# Tuning a nanobody against the EPS8L1 PTB domain

The starting design was a 121-residue nanobody set against strands and loops of the PTB domain of human epidermal growth factor receptor kinase substrate 8-like protein 1 (EPS8L1). All structures and outcomes here were computed, and none was tested experimentally.

Target sequence: QYPVNHLVTFCLGEDDGVHTVEDASRKLAVMDSQGRVWAQEMLLRVSPDHVTLLDPASKEELESYPLGAIVRCDAVMPPGRSRSLLLLVCQEPERAQPDVHFFQGLRLGAELIREDIQGALHNYRSGRGE

Starting nanobody: QVQLQESGGGLVQAGGSLRLSCTTSGFTFSGRPMSWFRQAPGEEREFVGAINKNGGRTDYADSVKGRFTISRDNAKNTFYLQMNSLKTEDTAVYYCARITGLSIGGRAMVWGQGTQVTVSS

Folding the sequences together gives this model.
């Protein structure tokens, strides 16, 4: 489990001016400079079939992304930040457009979290998409 | 199953007040930011305001700032829109929404059924 801040989620192609991951990074930087980012602390858990976000106080599940819905997982450095952020792009079957989620690692950096998720994705795809 | 149910709409004279409620179930309400949207006839849905999970931060569309107040009661899984100094242009169906992003104006994942607010002159 990784303590993280969820910073923002965008829907690509639906949020104004946000069509690509690059657009999302720029919009995050603008929002950040305006004080409009509402950071919320969560616990990020990587399992063999899901990435799950929990409330740190109650431990109740807030979100769960099946590994099959995760189309991209990266560490990125948007303008104005001194540490990399974790980027997750999720394409749920019921949504027309993917969502882009940005997280900040609170104890461990985005690169370590990315490596854990990428390892889980690799194992999932090898075991199911073989 | 995630459910959002608005109530408290009705007919009110300009300058009057209404309080809308949104009762929720099927998810961890206390861990989620929430939002109000509205849709006038022939218009797109527009953002009204949002509240973070503990009520410590709110934000509002410029058109309602100073007149509308969002609050929440996490023990009751309910959040509210207090509308004061109502104008005829506030006439709309009002929706509560569970949002996925914490950006102001965020994207809703789940919508309520809506409650009609009609402001007469």

Numbering runs sequentially along each chain, without an antibody scheme.

All three binding loops took part. In CDR1, Thr28, Gly31 and Arg32 engaged the target's Gln40, Glu60, Leu62 and Glu63. In CDR2, Ala50, Asn52, Arg57 and Asp59 gathered around target Trp38, while Lys53 reached target Gln40 and Asp55. In CDR3, Leu102, Ile104 and Arg107 rested against the target's His6, Arg36 and Cys11, respectively.

Each variant was built on, and compared with, the best design up to that point, called the parent sequence.

## 1. I104P

With I104P, the modelled interface deteriorated. The CDR3 isoleucine had leaned on target Arg36, whereas proline lay against target Trp38. Nearby binder residues gained contacts with the target's His6, Leu7 and Thr9, so contacts alone did not explain the decline. Proline's rigid ring may have strained the loop.

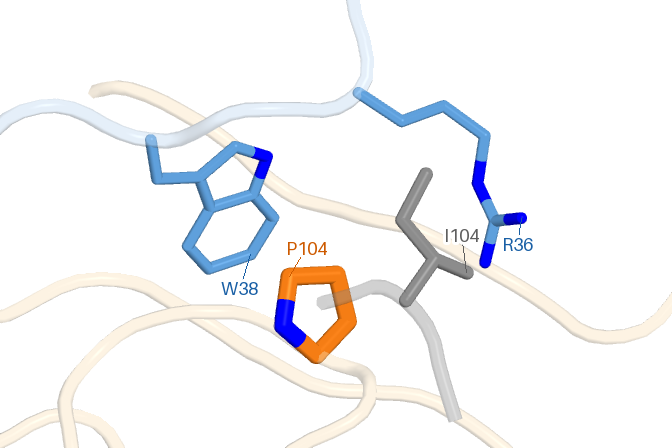
I104P beside target Arg36 and Trp38, with the old side chain gray, the new one orange and target residues blue. Each close-up shows one of several predicted models, with close polar atoms joined by dashes; the description keeps to bonds found in a majority of the models.

## 2. R57S

R57S made the modelled interface deteriorate sharply. In CDR2, arginine had covered target Trp38 and hydrogen-bonded to the backbone of target Gly35 and Val37. The variant could not be placed reliably, perhaps because serine is too short for either job.

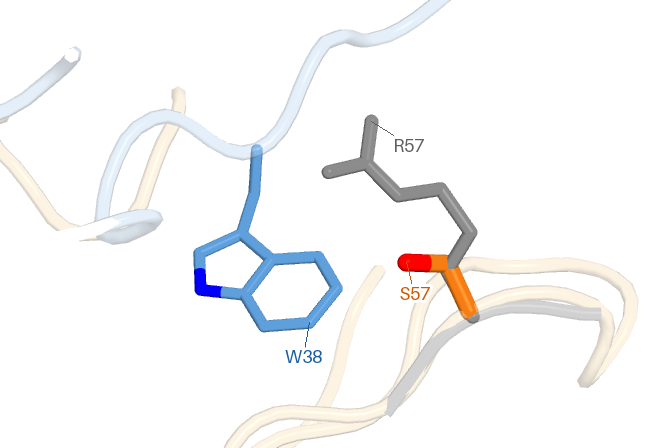
R57S near target Trp38, with the old binder laid onto the new pose.

## 3. R32Y+I104P

Under R32Y+I104P, the modelled interface deteriorated severely. Binder Arg32 had formed a salt bridge with target Glu63 and a hydrogen bond to the backbone of target Leu62, while binder Ile104 had touched target Arg36. No dependable pose emerged to show what replaced them. Proline had already been unfavorable alone, so this said little about tyrosine.

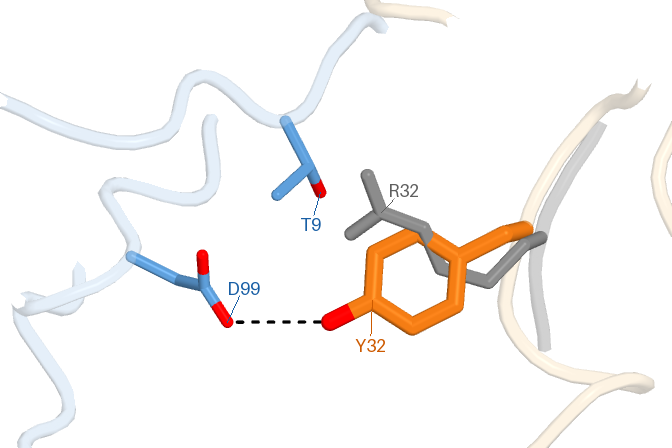
R32Y with target Thr9 and Asp99, the old binder superimposed on the new pose.

## 4. R32Y+K53H

R32Y+K53H improved the modelled interface and became the parent sequence. Binder Tyr32 kept the hydrogen bond to the target's Leu62 backbone, replaced the Glu63 salt bridge with a hydrogen bond, and lay against both residues. Binder His53 stayed on target Gln40 but lacked lysine's salt bridge to target Asp55. The pose shifted, and binder Arg57 lost its bond to target Val37.

Tyrosine offers a broad ring along with a polar tip, which plausibly suited this mixed greasy and acidic patch, although neither mutation was tested alone.

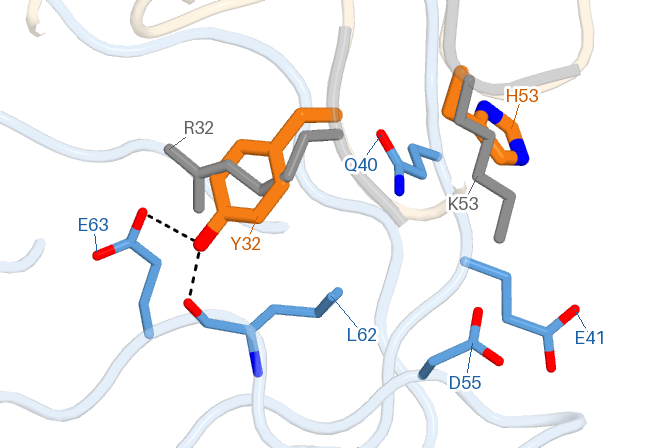
R32Y+K53H among target Gln40, Asp55, Leu62 and Glu63.

## 5. H53Y+L102M

After H53Y+L102M, the modelled interface deteriorated. Tyrosine met target Gln40 as histidine had. Binder Leu102, which sat on target Trp38 in the parent sequence, became a methionine touching target Val8, Phe10 and Met31. In the shifted pose, CDR3 gained backbone hydrogen bonds to target Arg36 and Trp38, while binder Asp59 lost its salt bridge to Arg36. The new contacts may not have repaid the rearrangement.

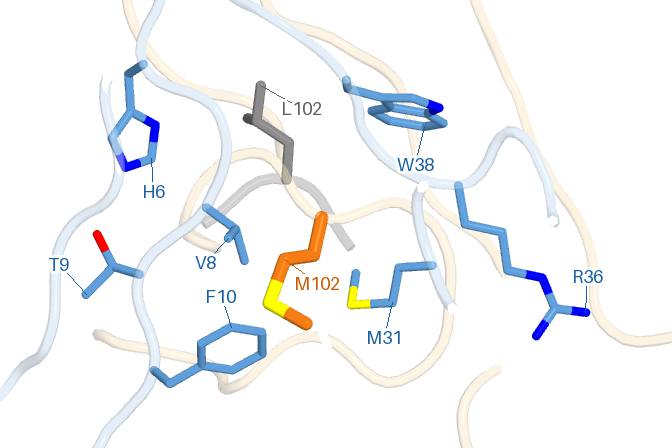
L102M with target Val8, Phe10, Met31 and Trp38.

## 6. M109D

M109D caused a large deterioration of the modelled interface, leaving no trustworthy pose. This CDR3 methionine had made no consistent contact with the target, so lost contacts offered no explanation. A charged aspartate may have disturbed the packing that shapes the loop.

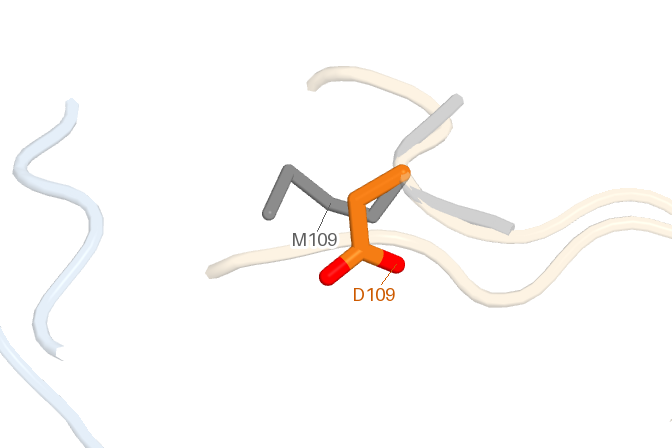
M109D with the old binder laid onto the new pose and no target residue close enough to draw.

## 7. H53Y+R57Y

The pair H53Y+R57Y led the modelled interface to deteriorate. Both CDR2 positions kept their target partners, Gln40 and Trp38 respectively, but Tyr57 lacked arginine's hydrogen bond to the target's Gly35 backbone. As the nanobody moved, CDR3 gained contacts while its Thr28, Tyr32 and Ala50 lost some. Covering Trp38 may be only part of Arg57's job, though H53Y could also have been responsible.

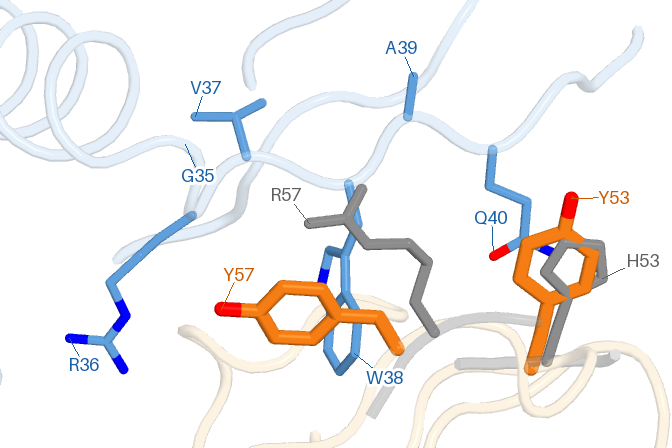
H53Y+R57Y along the target stretch from Gly35 to Gln40.

## 8. Y32F+D59F

Y32F+D59F left the modelled interface about the same and was not kept. Binder Phe32 still rested on target Leu62 and Glu63, without tyrosine's hydrogen bonds. Binder Phe59 stayed on target Trp38 and traded aspartate's salt bridge with target Arg36 for packing against it.

The pose shifted, and its gains included a salt bridge from binder Arg107 to target Asp99. The ring at position 32 may matter more than its hydroxyl, unless gains elsewhere masked a loss.

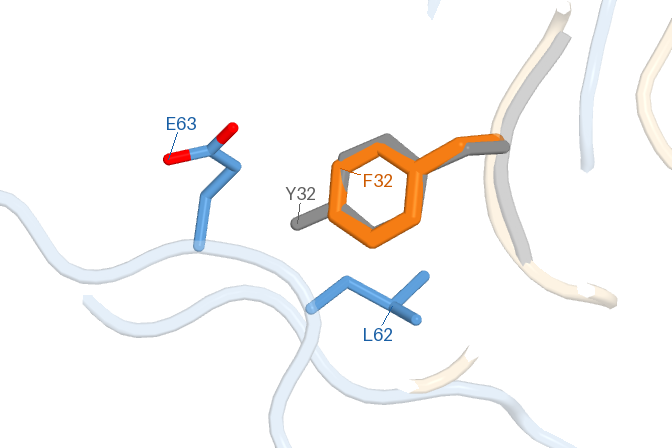
Y32F beside target Leu62 and Glu63.

## 9. S103G+R107Y

With S103G+R107Y, the modelled interface improved, and both CDR3 mutations were carried forward. Ser103 had only grazed target Val8, and glycine made no lasting contact. Arg107 had touched target Cys11 and formed a salt bridge with target Glu14, but it also sat near the target's positively charged Arg95. Tyrosine settled against target Phe10 and Asp15 instead. Elsewhere, binder Asp59 lost its salt bridge to target Arg36.

Relief of charge repulsion could have helped, as could glycine's backbone freedom, and this variant did not separate them.

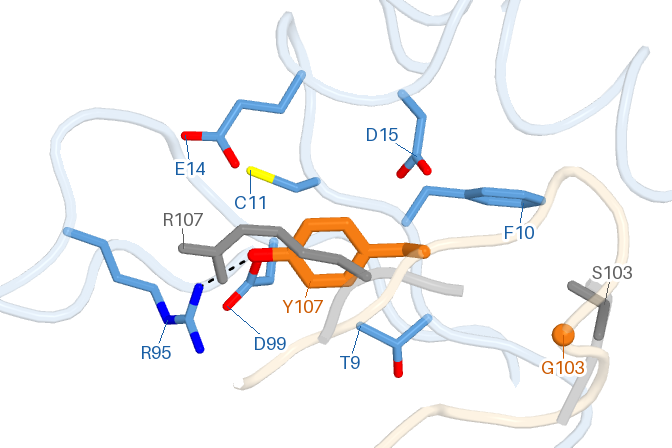
S103G+R107Y with target Phe10, Cys11, Glu14, Asp15 and Arg95.

## 10. T100L+M109D

On adding T100L+M109D, the modelled interface deteriorated greatly. In CDR3, Thr100 had touched target Thr9 and Met109 had lacked a regular partner. The variant found no convincing placement. Since M109D had done similar damage alone, aspartate was the likelier cause.

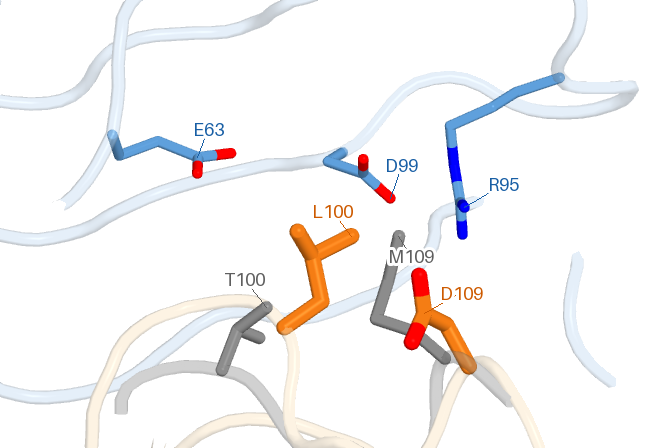
T100L+M109D with target Glu63, Arg95 and Asp99, the old binder overlaid on the new pose.

## 11. Y107W

Y107W probably made the modelled interface deteriorate. Where tyrosine had met target Phe10 and Asp15, tryptophan spread across target His6, Thr9, Phe10, Cys11 and His101. The pose shifted, restoring the salt bridge of binder Asp59 but bringing binder Glu44 near target Asp15, a like charge. Accommodating the larger ring may have cost more than its contacts returned.

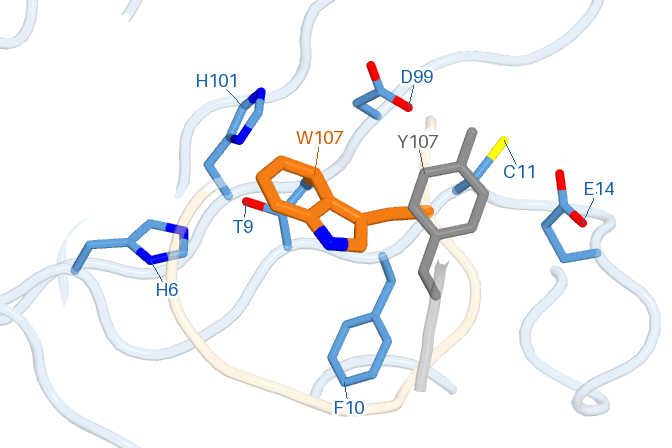
Y107W among target His6, Thr9, Phe10, Cys11 and His101.

## 12. G31K+T58F

G31K+T58F brought a steep deterioration in the modelled interface. Binder Gly31 had hydrogen-bonded through its backbone to target Gln40, and binder Thr58 had only brushed target Trp38. Either larger side chain might have crowded its surroundings, but with no reliable pose the cause remained open.

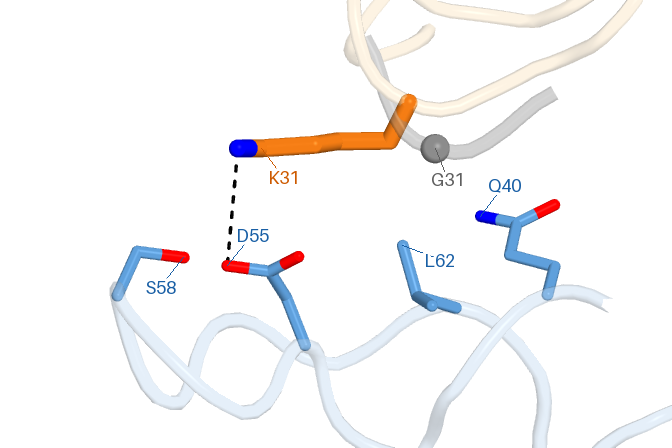
G31K near target Gln40, Asp55, Ser58 and Leu62.

## 13. L102G+Y107R

Following L102G+Y107R, the modelled interface held roughly level, and the parent sequence stayed. Binder position 102 only skimmed target Met31, Arg36 and Trp38, whether leucine or glycine. In a shifted pose, binder Arg107 regained its contact with target Cys11 and salt bridge to Glu14, again close to Arg95. Arginine's return without a net penalty cautioned against crediting tyrosine alone for variant 9.

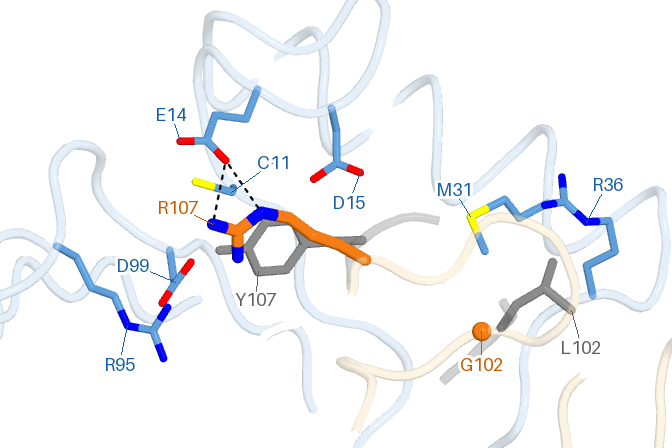
L102G+Y107R with target Cys11, Glu14, Met31, Arg36 and Arg95.

## 14. Y107M

Y107M left the modelled interface essentially unchanged and was not adopted. Methionine gave up tyrosine's contact with target Phe10 but stayed against target Asp15, adding a hydrogen bond to it through its backbone. The pose shifted, and the CDR3 backbone also bonded to target His6 and Thr9. An aromatic ring appeared dispensable here.

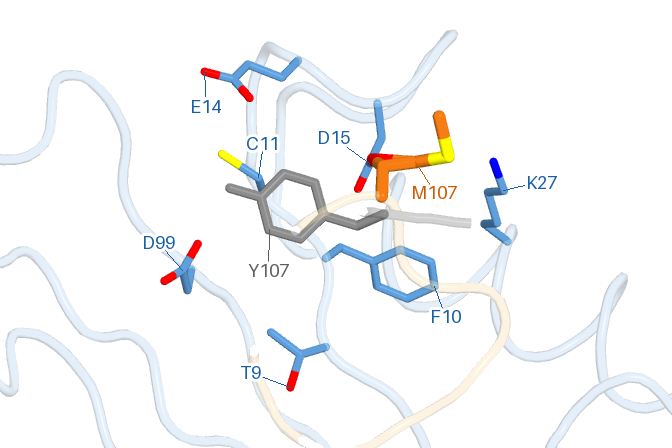
Y107M near target Thr9, Phe10 and Asp15.

## 15. I104Q+Y107F

With I104Q+Y107F, the modelled interface deteriorated. Binder Ile104 had made only glancing contact with target Arg36 in the parent sequence, whereas glutamine lay against it and formed a hydrogen bond. Phenylalanine left target Phe10 and Asp15 for Arg95 as the pose moved. Leaving that patch may have hurt, but the glutamine's effect was not isolated.

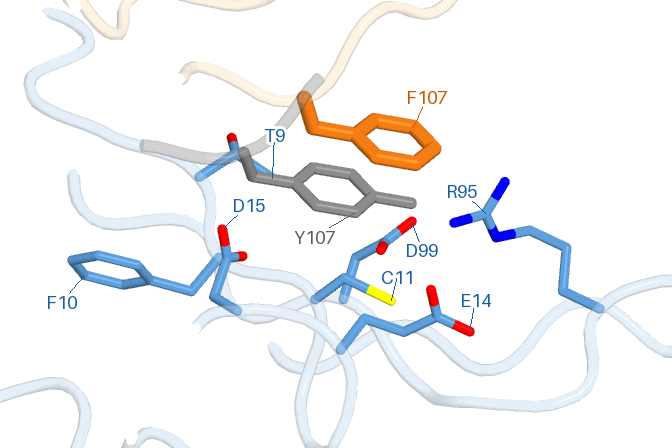
Y107F with target Phe10, Asp15 and Arg95.

## 16. T100L

T100L on its own improved the modelled interface and was kept. Threonine had rested on target Thr9, while leucine only just reached target Glu63, so direct contacts did not explain the gain. Leucine may have supported a favorable CDR3 shape. The result also strengthened the case that M109D had undermined variant 10.

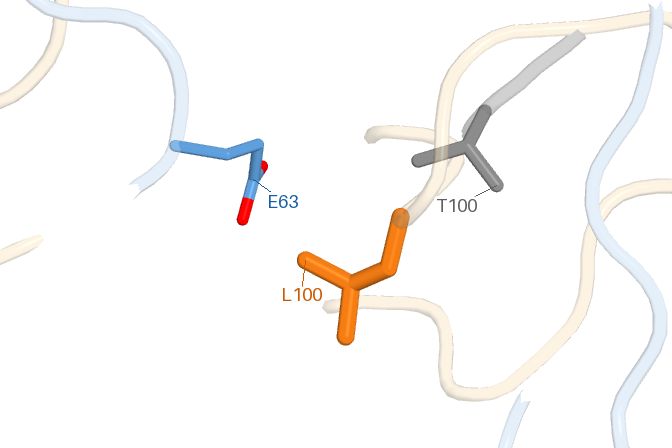
T100L near target Glu63, with the old binder laid onto the new pose.

## The final design

The best design was variant 16, carrying R32Y+K53H+T100L+S103G+R107Y. Its modelled interface was greatly improved over the start and was predicted with moderate confidence.

Final nanobody: QVQLQESGGGLVQAGGSLRLSCTTSGFTFSGYPMSWFRQAPGEEREFVGAINHNGGRTDYADSVKGRFTISRDNAKNTFYLQMNSLKTEDTAVYYCARILGLGIGGYAMVWGQGTQVTVSS

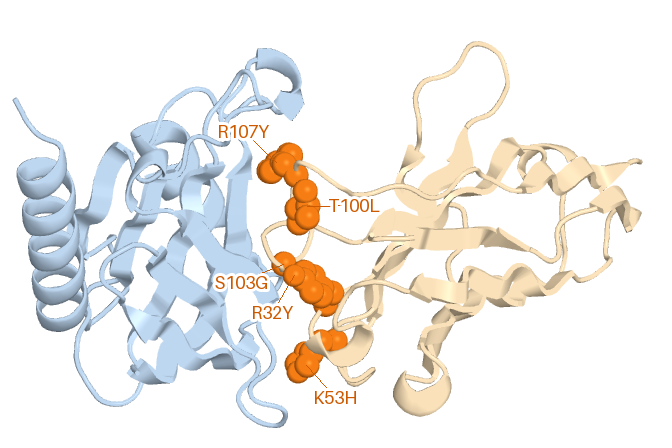
The final complex, with the target pale blue, the binder pale orange and side chains that differ from the start as orange spheres.

## What this target wants from a binder

The predictions favored a binder that surrounded target Trp38, here with Ala50, Asn52, Arg57 and Asp59. Arg57 had the clearest support, with a long side chain that both covered the ring and hydrogen-bonded to the target backbone. Asp59 paired with target Arg36, though phenylalanine was tolerated there in one double mutant.

Along the target's Glu60, Leu62 and Glu63, the favored arrangement used binder Thr28 and an aromatic ring at position 32. Target Gln40 was met by the backbone of binder Gly31 and by His53, which arrived together with Tyr32.

In CDR3, the predictions favored leucine at 100, along with glycine at 103 paired with tyrosine at 107, which finally lay across target Thr9, Phe10 and Cys11. Methionine served about equally at 107, while tryptophan was probably worse. Binder Ile104 remained against target Arg36.

The predictions argued against serine at 57, proline at 104 and aspartate at 109. Tyrosine at 53, G31K+T58F and I104Q+Y107F were also disfavored, on the evidence of double mutants only. Extra contacts that came with a shifted pose often brought no benefit, whereas residues with little or no target contact could change the predicted outcome considerably.